# Mutating a nanobody against a DUF1827 protein

Our target was a DUF1827 domain-containing protein from Ligilactobacillus.

Target sequence: MIMTDVTNSYHRFINEELRSSNAHFIKVYSLGNSKVVYKKKFGHAEVVISNKIRPVTQKEIDFVLKELASSLEVTPTIDNANHNLVQITWDLAS

Starting nanobody, numbered sequentially along the chain: QVQLQESGGGLVQAGGSLRLSCAASGSTSNIGVMGWYRQAPGKEREFVAAISRRGNPDYADSVKGRFTISRDNAKNTVYLQMNSLKPEDTAVYYCAVSLRGNPDVIYWGQGTQVTVSS

This is the structural model for those sequences.
Amino acid sequence: MIMTDVTNSYHRFINEELRSSNAHFIKVYSLGNSKVVYKKKFGHAEVVISNKIRPVTQKEIDFVLKELASSLEVTPTIDNANHNLVQITWDLAS
Amino acid sequence: QVQLQESGGGLVQAGGSLRLSCAASGSTSNIGVMGWYRQAPGKEREFVAAISRRGNPDYADSVKGRFTISRDNAKNTVYLQMNSLKPEDTAVYYCAVSLRGNPDVIYWGQGTQVTVSS
């Protein structure tokens, strides 16, 4: 499984996110046909994994957690109620 | 309410070092993340560094490797060691604190001026 930084292809999305939130870090990755958005703000980290045509798999979730967040010392909250979009959040202030 | 008192700013030559401190007082039992932002004239305020209660730091790319954030939980104080200072580091530096369980509430210090001359 390969995750590729494609942030430069998402300038409009990034500008909108920086304007509408207190985020100081936003990266966008391609993971096969899935998109991974990694965002940090003061006290908070978030990853959103999405796929337009199929559910996000547990293997994709596990891979993203290993690659992006293995050093975080808090347990994330995982919201996968929407099968095509998984939101993972860390409360770094906890 | 949390009150923040910053110190350690000043004038320094390029390549020099400064250490900023910020002591939190008041209702400090729920302090979560502590950190620093900065604002240069004519620019938007930007993130510099943050540190969790557990000591896990985070840095802006522009300062990584030159700045070190640390905290003393017993004193409710956060520190920013700034090494290899450059003129582009010139700004007002603001202490920031978020609360446990409600990280969207951020308390701000009054700011301390850091000026790096060439």

Every structure you will hear about was predicted, and every verdict on binding was computed from those interfaces rather than measured.

## 1. N56D

Under N56D, predicted binding to the target was severely impaired. N56, in the nanobody's CDR2, had only grazed target residues S71, L72 and E73, yet the variant could not be placed reliably. Aspartate kept the shape of asparagine but added a negative charge, which may have been repelled by E73. The starting design remained the parent sequence.

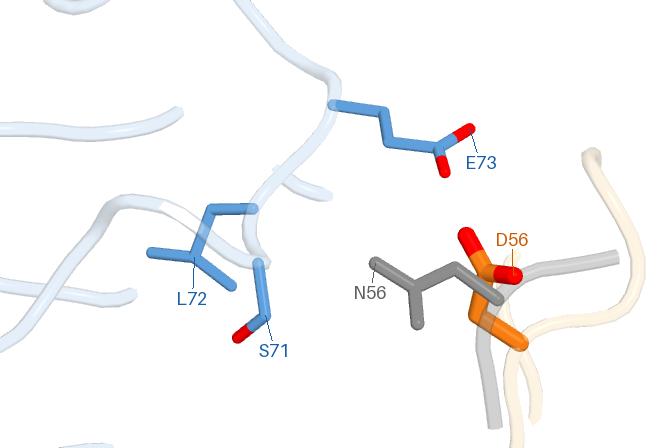
N56D near target S71, L72 and E73, with the old side chain in gray, the new one in orange and target residues in blue. Only one of the repeated predictions is pictured each time, with dashes for its possible hydrogen bonds; some don't hold up in repeat predictions, and the text doesn't count them.

## 2. R100L

With R100L, modelled binding suffered, and we kept the parent sequence. The CDR3 arginine had lightly touched A93 and S94 at the end of the target chain, and the leucine variant had no dependable pose. Perhaps a long, charged side chain suited that spot better, though such faint contacts offered little explanation.

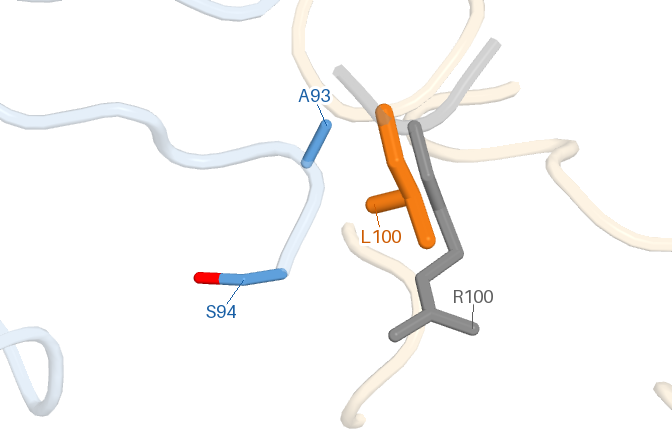
R100L beside target A93 and S94.

## 3. D104Q

In our computational screen, D104Q was predicted to leave binding about the same. D104 in CDR3 had formed a salt bridge with target K41, whereas the neutral glutamine made no lasting contact. So the bridge appeared dispensable in this background. With nothing gained, the aspartate stayed.

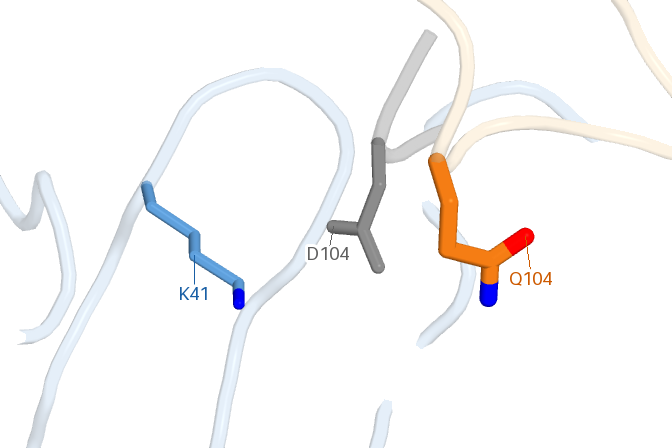
D104Q next to target K41.

## 4. V33M

Predicted binding was improved under V33M. The CDR1 valine had rested against target F42, G43, L92 and A93, and methionine met the same residues. Why would that help? A longer, flexible hydrophobic side chain plausibly fitted this nonpolar patch more closely. This variant became the parent sequence.

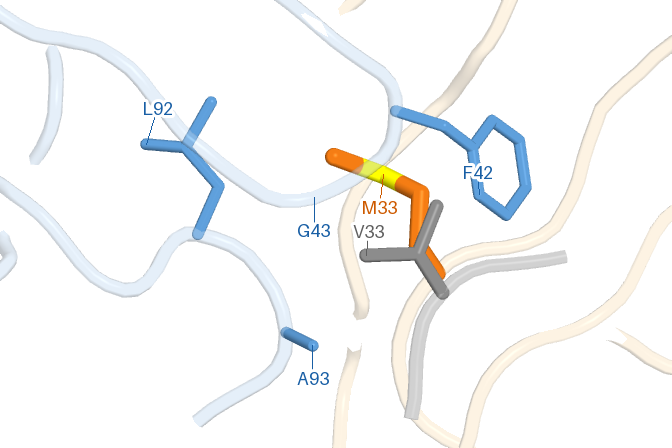
V33M among target F42, G43, L92 and A93.

## 5. M33W

When it came to M33W, computed binding suffered badly. Methionine had nestled against target F42, G43, L92 and A93, but tryptophan left the complex without a credible arrangement. Its broad, rigid ring was probably more than the patch could accommodate, so greater hydrophobic bulk was no advantage in itself. We stayed with M33.

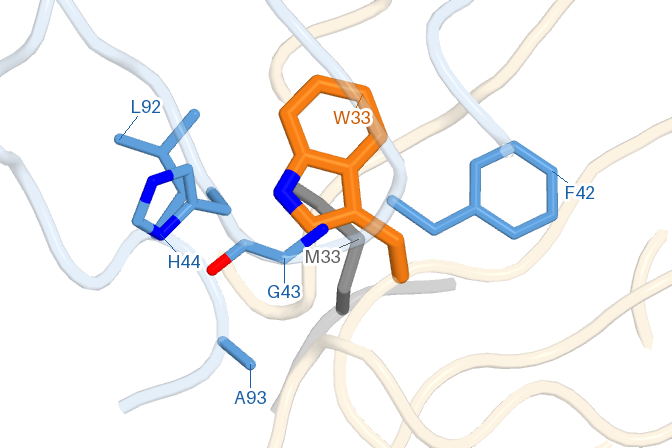
M33W with target F42, G43, H44, L92 and A93.

## 6. R53K

R53K was predicted to weaken binding. In the parent sequence, this CDR2 arginine made a hydrogen bond to the backbone of target S94, while lysine held no consistent contact. Both carried a positive charge, so the likely difference was arginine's reach and its wider array of hydrogen bond donors. R53 was retained.

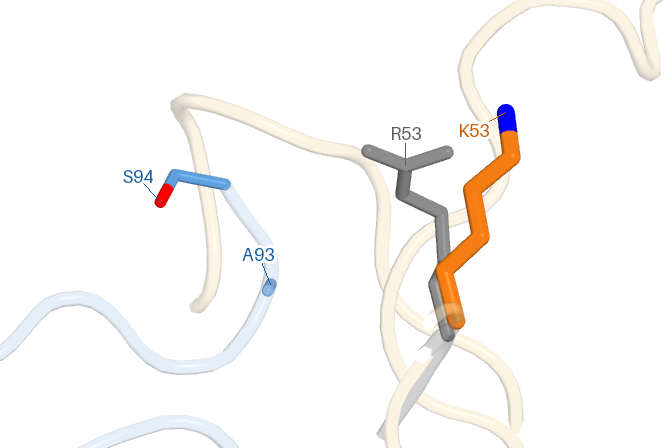
R53K near target A93 and S94.

## 7. S52T/I106T

Under S52T/I106T, modelled binding was improved. At CDR2 position 52, threonine brushed target L92 just as serine had. In CDR3, I106 had leaned on target F42, and T106 gave up that contact.

Now, the interesting changes lay elsewhere in CDR3. G101 gained a backbone-to-backbone hydrogen bond with target A93, P103 gained another with target G43, and V105 settled against F42. Meanwhile, nanobody M33 lost touch with G43, and R54 lost its hydrogen bond to the backbone of target S94. The loop seemed to have found a better seating, though we could not credit either mutation alone. Both joined M33 in the new parent sequence.

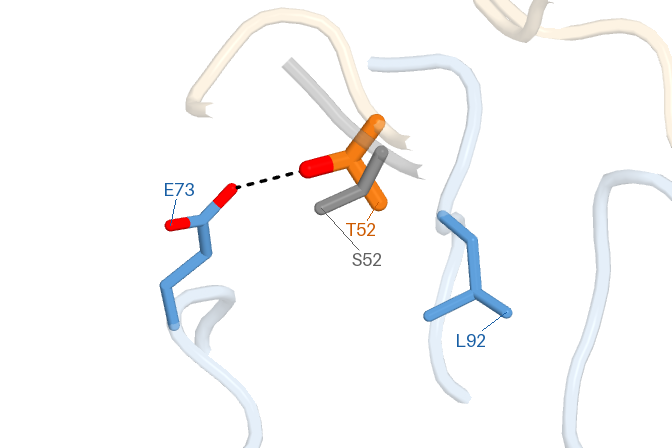
S52T with target E73 and L92.

## 8. P103M

With P103M, predicted binding declined. The CDR3 proline had lain against target H44 while its backbone bonded to G43. Methionine kept the H44 contact but lost the hydrogen bond. Nanobody G101 also lost its bond to target A93, and M33 no longer rested on that residue. Proline restricts the backbone, so it may have been holding the loop in a useful shape. The parent sequence stood.

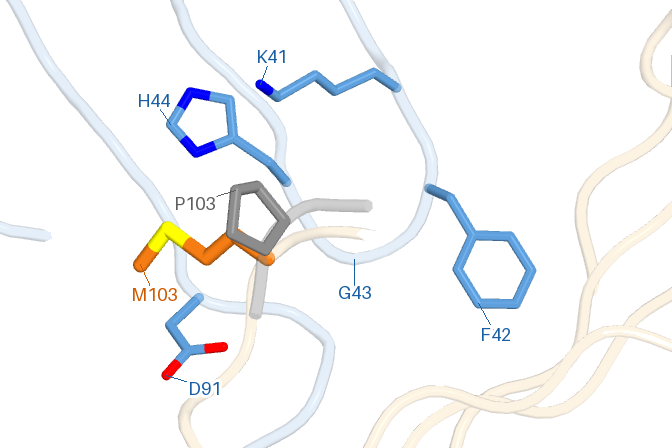
P103M with target K41, F42, G43, H44 and D91.

## 9. L99V/P103F

Our screen predicted that L99V/P103F would weaken binding greatly, and neither mutation was kept. At CDR3 position 99, valine skimmed target A93 as leucine had. F103 preserved the G43 hydrogen bond and the H44 contact, and even reached target D91. But nanobody G101 again lost its backbone bond to A93.

Notice that both replacements of the proline came with that loss, which suggested that loop shape mattered more than an extra side-chain contact. L99V could also have contributed.

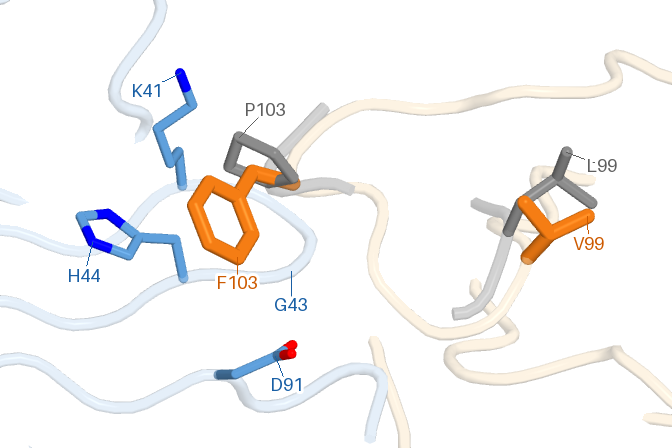
L99V/P103F with target K41, G43, H44 and D91.

## 10. R54V/V97F

Computed binding was essentially preserved under R54V/V97F. By this point, R54 in CDR2 had only glancing contact with target E73, V74 and S94, and valine kept just the touch on E73. In CDR3, position 97 stayed at the fringe of target F42 whether it was valine or phenylalanine. Both positions looked peripheral, and the parent sequence was unchanged.

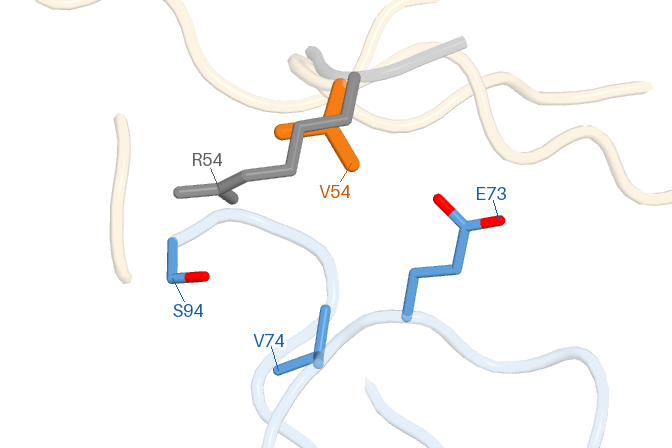
R54V near target E73, V74 and S94.

## 11. L99K/N102D

As for L99K/N102D, predicted binding was largely unaffected. These CDR3 mutations introduced opposite charges, yet position 99 still only grazed target A93, and position 102 still only grazed G43 and A93. Presumably neither side chain was buried enough for its charge to be costly. We carried neither forward.

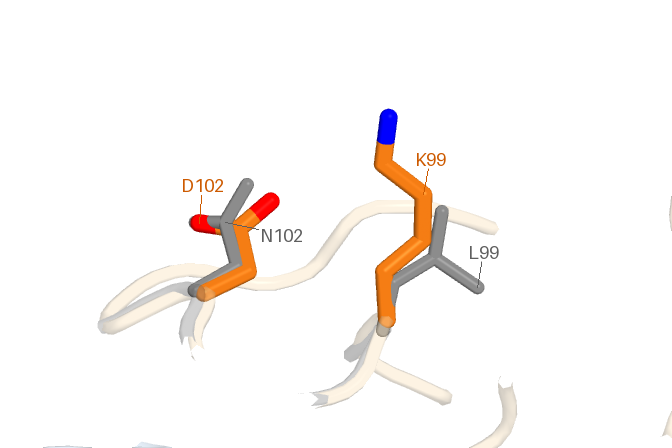
L99K/N102D, with no target residue close enough to be drawn.

## 12. M33V/G35Q

M33V/G35Q was predicted to weaken binding drastically. In CDR1, M33 had sat against target F42, L92 and A93, with G35 at the edge of F42. The variant yielded no trustworthy pose and was dropped.

Remember that valine had been the less favorable residue at position 33, but the starting design had docked with it. That cast suspicion on glutamine, which may have crowded F42 where glycine left room, although the two effects were not separated.

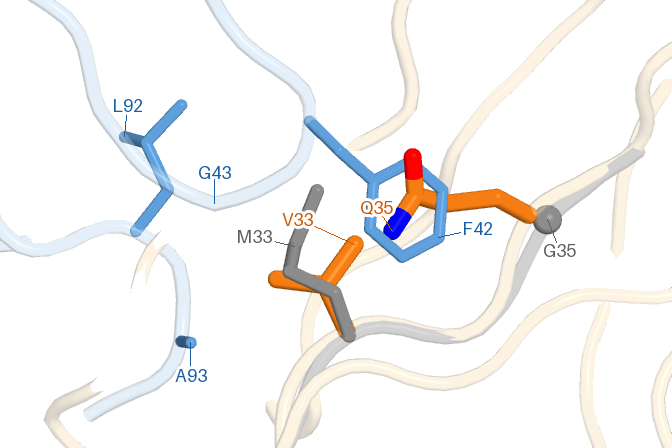
M33V/G35Q laid onto the parent sequence's pose, with target F42, G43, L92 and A93.

## 13. G35D/D104E

Under G35D/D104E, modelled binding was sharply impaired, so the parent sequence stayed. Nanobody G35 had bordered target F42, and D104 now had a hydrogen bond to target N22 as well as its salt bridge with K41. The variant could not be docked with any certainty. Aspartate at position 35 would have put bulk and charge beside an aromatic ring, and the longer glutamate might have upset the polar contacts. Either could have been responsible.

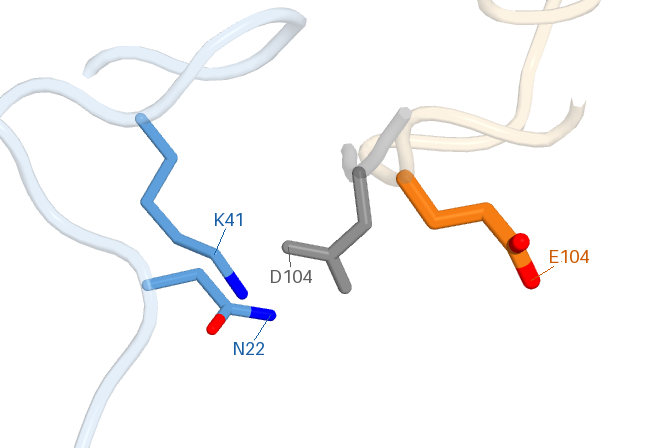
D104E, from the variant laid onto the parent sequence's pose, with target N22 and K41.

## 14. R54K/N102Y

With R54K/N102Y, computed binding hardly moved. Lysine at CDR2 position 54 kept a faint contact with target E73 and lost those with V74 and S94. Tyrosine in CDR3 brushed target G43 and A93, much as asparagine had. Once again these positions seemed tolerant, and we left the parent sequence as it was.

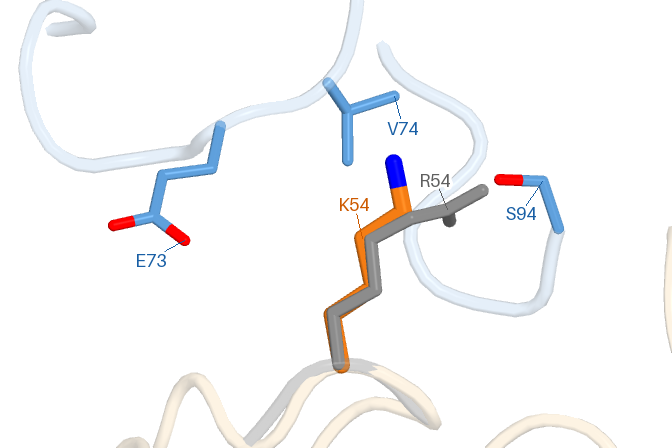
R54K near target E73, V74 and S94.

## 15. D58E/N102W

In the screen, D58E/N102W was predicted to weaken binding severely. D58 in CDR2 had made a hydrogen bond with target H24 and a salt bridge with K40, while N102 had only skirted G43 and A93. No reliable pose emerged, and the variant was set aside.

Position 102 had already accepted aspartate and tyrosine, so the extra length of E58 was a reasonable suspect, since it could have disturbed both polar contacts. Still, tryptophan was larger than tyrosine and could not be ruled out.

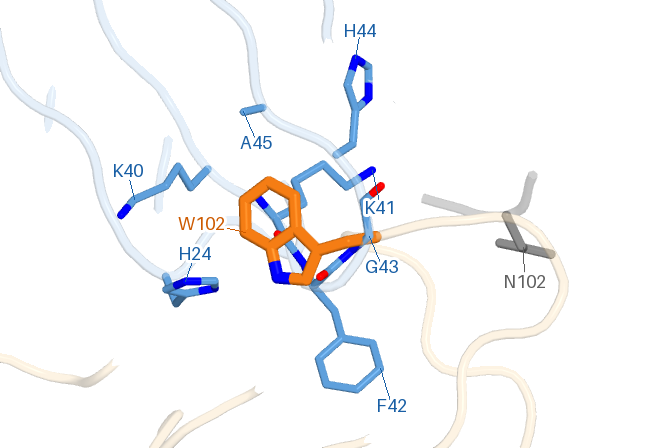
N102W, from the variant laid onto the parent sequence's pose, with target H24, K40, K41, F42, G43, H44 and A45.

## 16. G35P/L99S

Predicted binding was heavily impaired under G35P/L99S, and we kept the parent sequence. Nanobody G35 and L99 had made marginal contact with target F42 and A93, respectively, and the variant found no convincing placement. Proline may have distorted the strand at position 35 or taken up space beside F42. Every variant that replaced this glycine fared very poorly, but each carried a second mutation, so the case against changing it remained circumstantial.

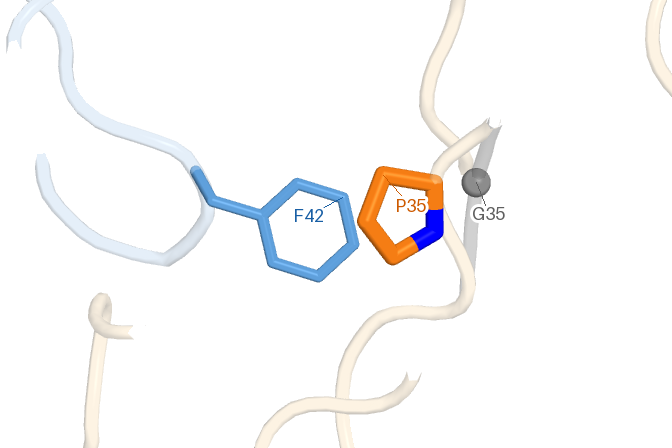
G35P, from the variant laid onto the parent sequence's pose, with target F42.

## What the predictions favored

So where did we end up? The best design carried V33M/S52T/I106T. Its predicted binding was far better than that of the starting nanobody, though confidence in the modelled interface was only moderate.

Final sequence: QVQLQESGGGLVQAGGSLRLSCAASGSTSNIGMMGWYRQAPGKEREFVAAITRRGNPDYADSVKGRFTISRDNAKNTVYLQMNSLKPEDTAVYYCAVSLRGNPDVTYWGQGTQVTVSS

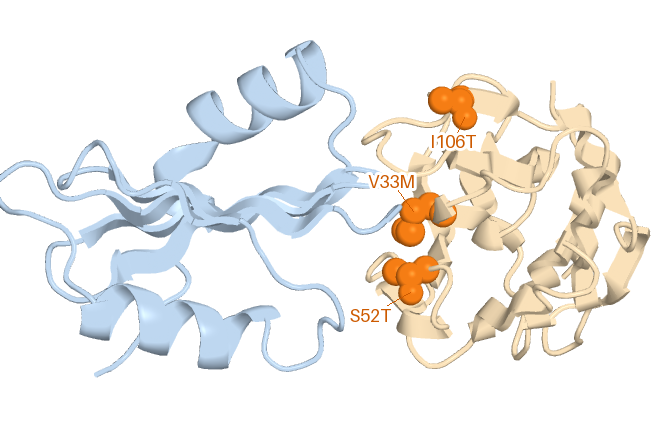
The whole final complex, with the target in pale blue, the nanobody in pale orange and the side chains that differ from the start as orange spheres.

At the center was target F42, surrounded by nanobody M33, Y37, A50, A96, S98 and V105. The predictions favored a flexible hydrophobic side chain at position 33, where methionine also reached target L92 and A93, and they appeared to favor leaving glycine at position 35. In CDR3, they favored a loop whose backbone bonded to target A93 and G43 through G101 and P103, an arrangement that arrived with the two threonines.

Around that core, the favored design used arginines at positions 53 and 100 to meet target S94, and a neutral N56 to bond with the backbone of S71 beside E73. Nanobody D58 engaged target H24 and K40, with F47 also resting against H24. D104 met target N22 and K41, although its charge had seemed dispensable early on. Positions 54 and 102 looked the most forgiving.

Finally, the predictions argued against tryptophan at position 33, lysine at 53, a negative charge at 56, leucine at 100 and replacing the proline at 103. More tentatively, they favored keeping the short aspartate at 58 and adding no side chain at 35, next to target F42.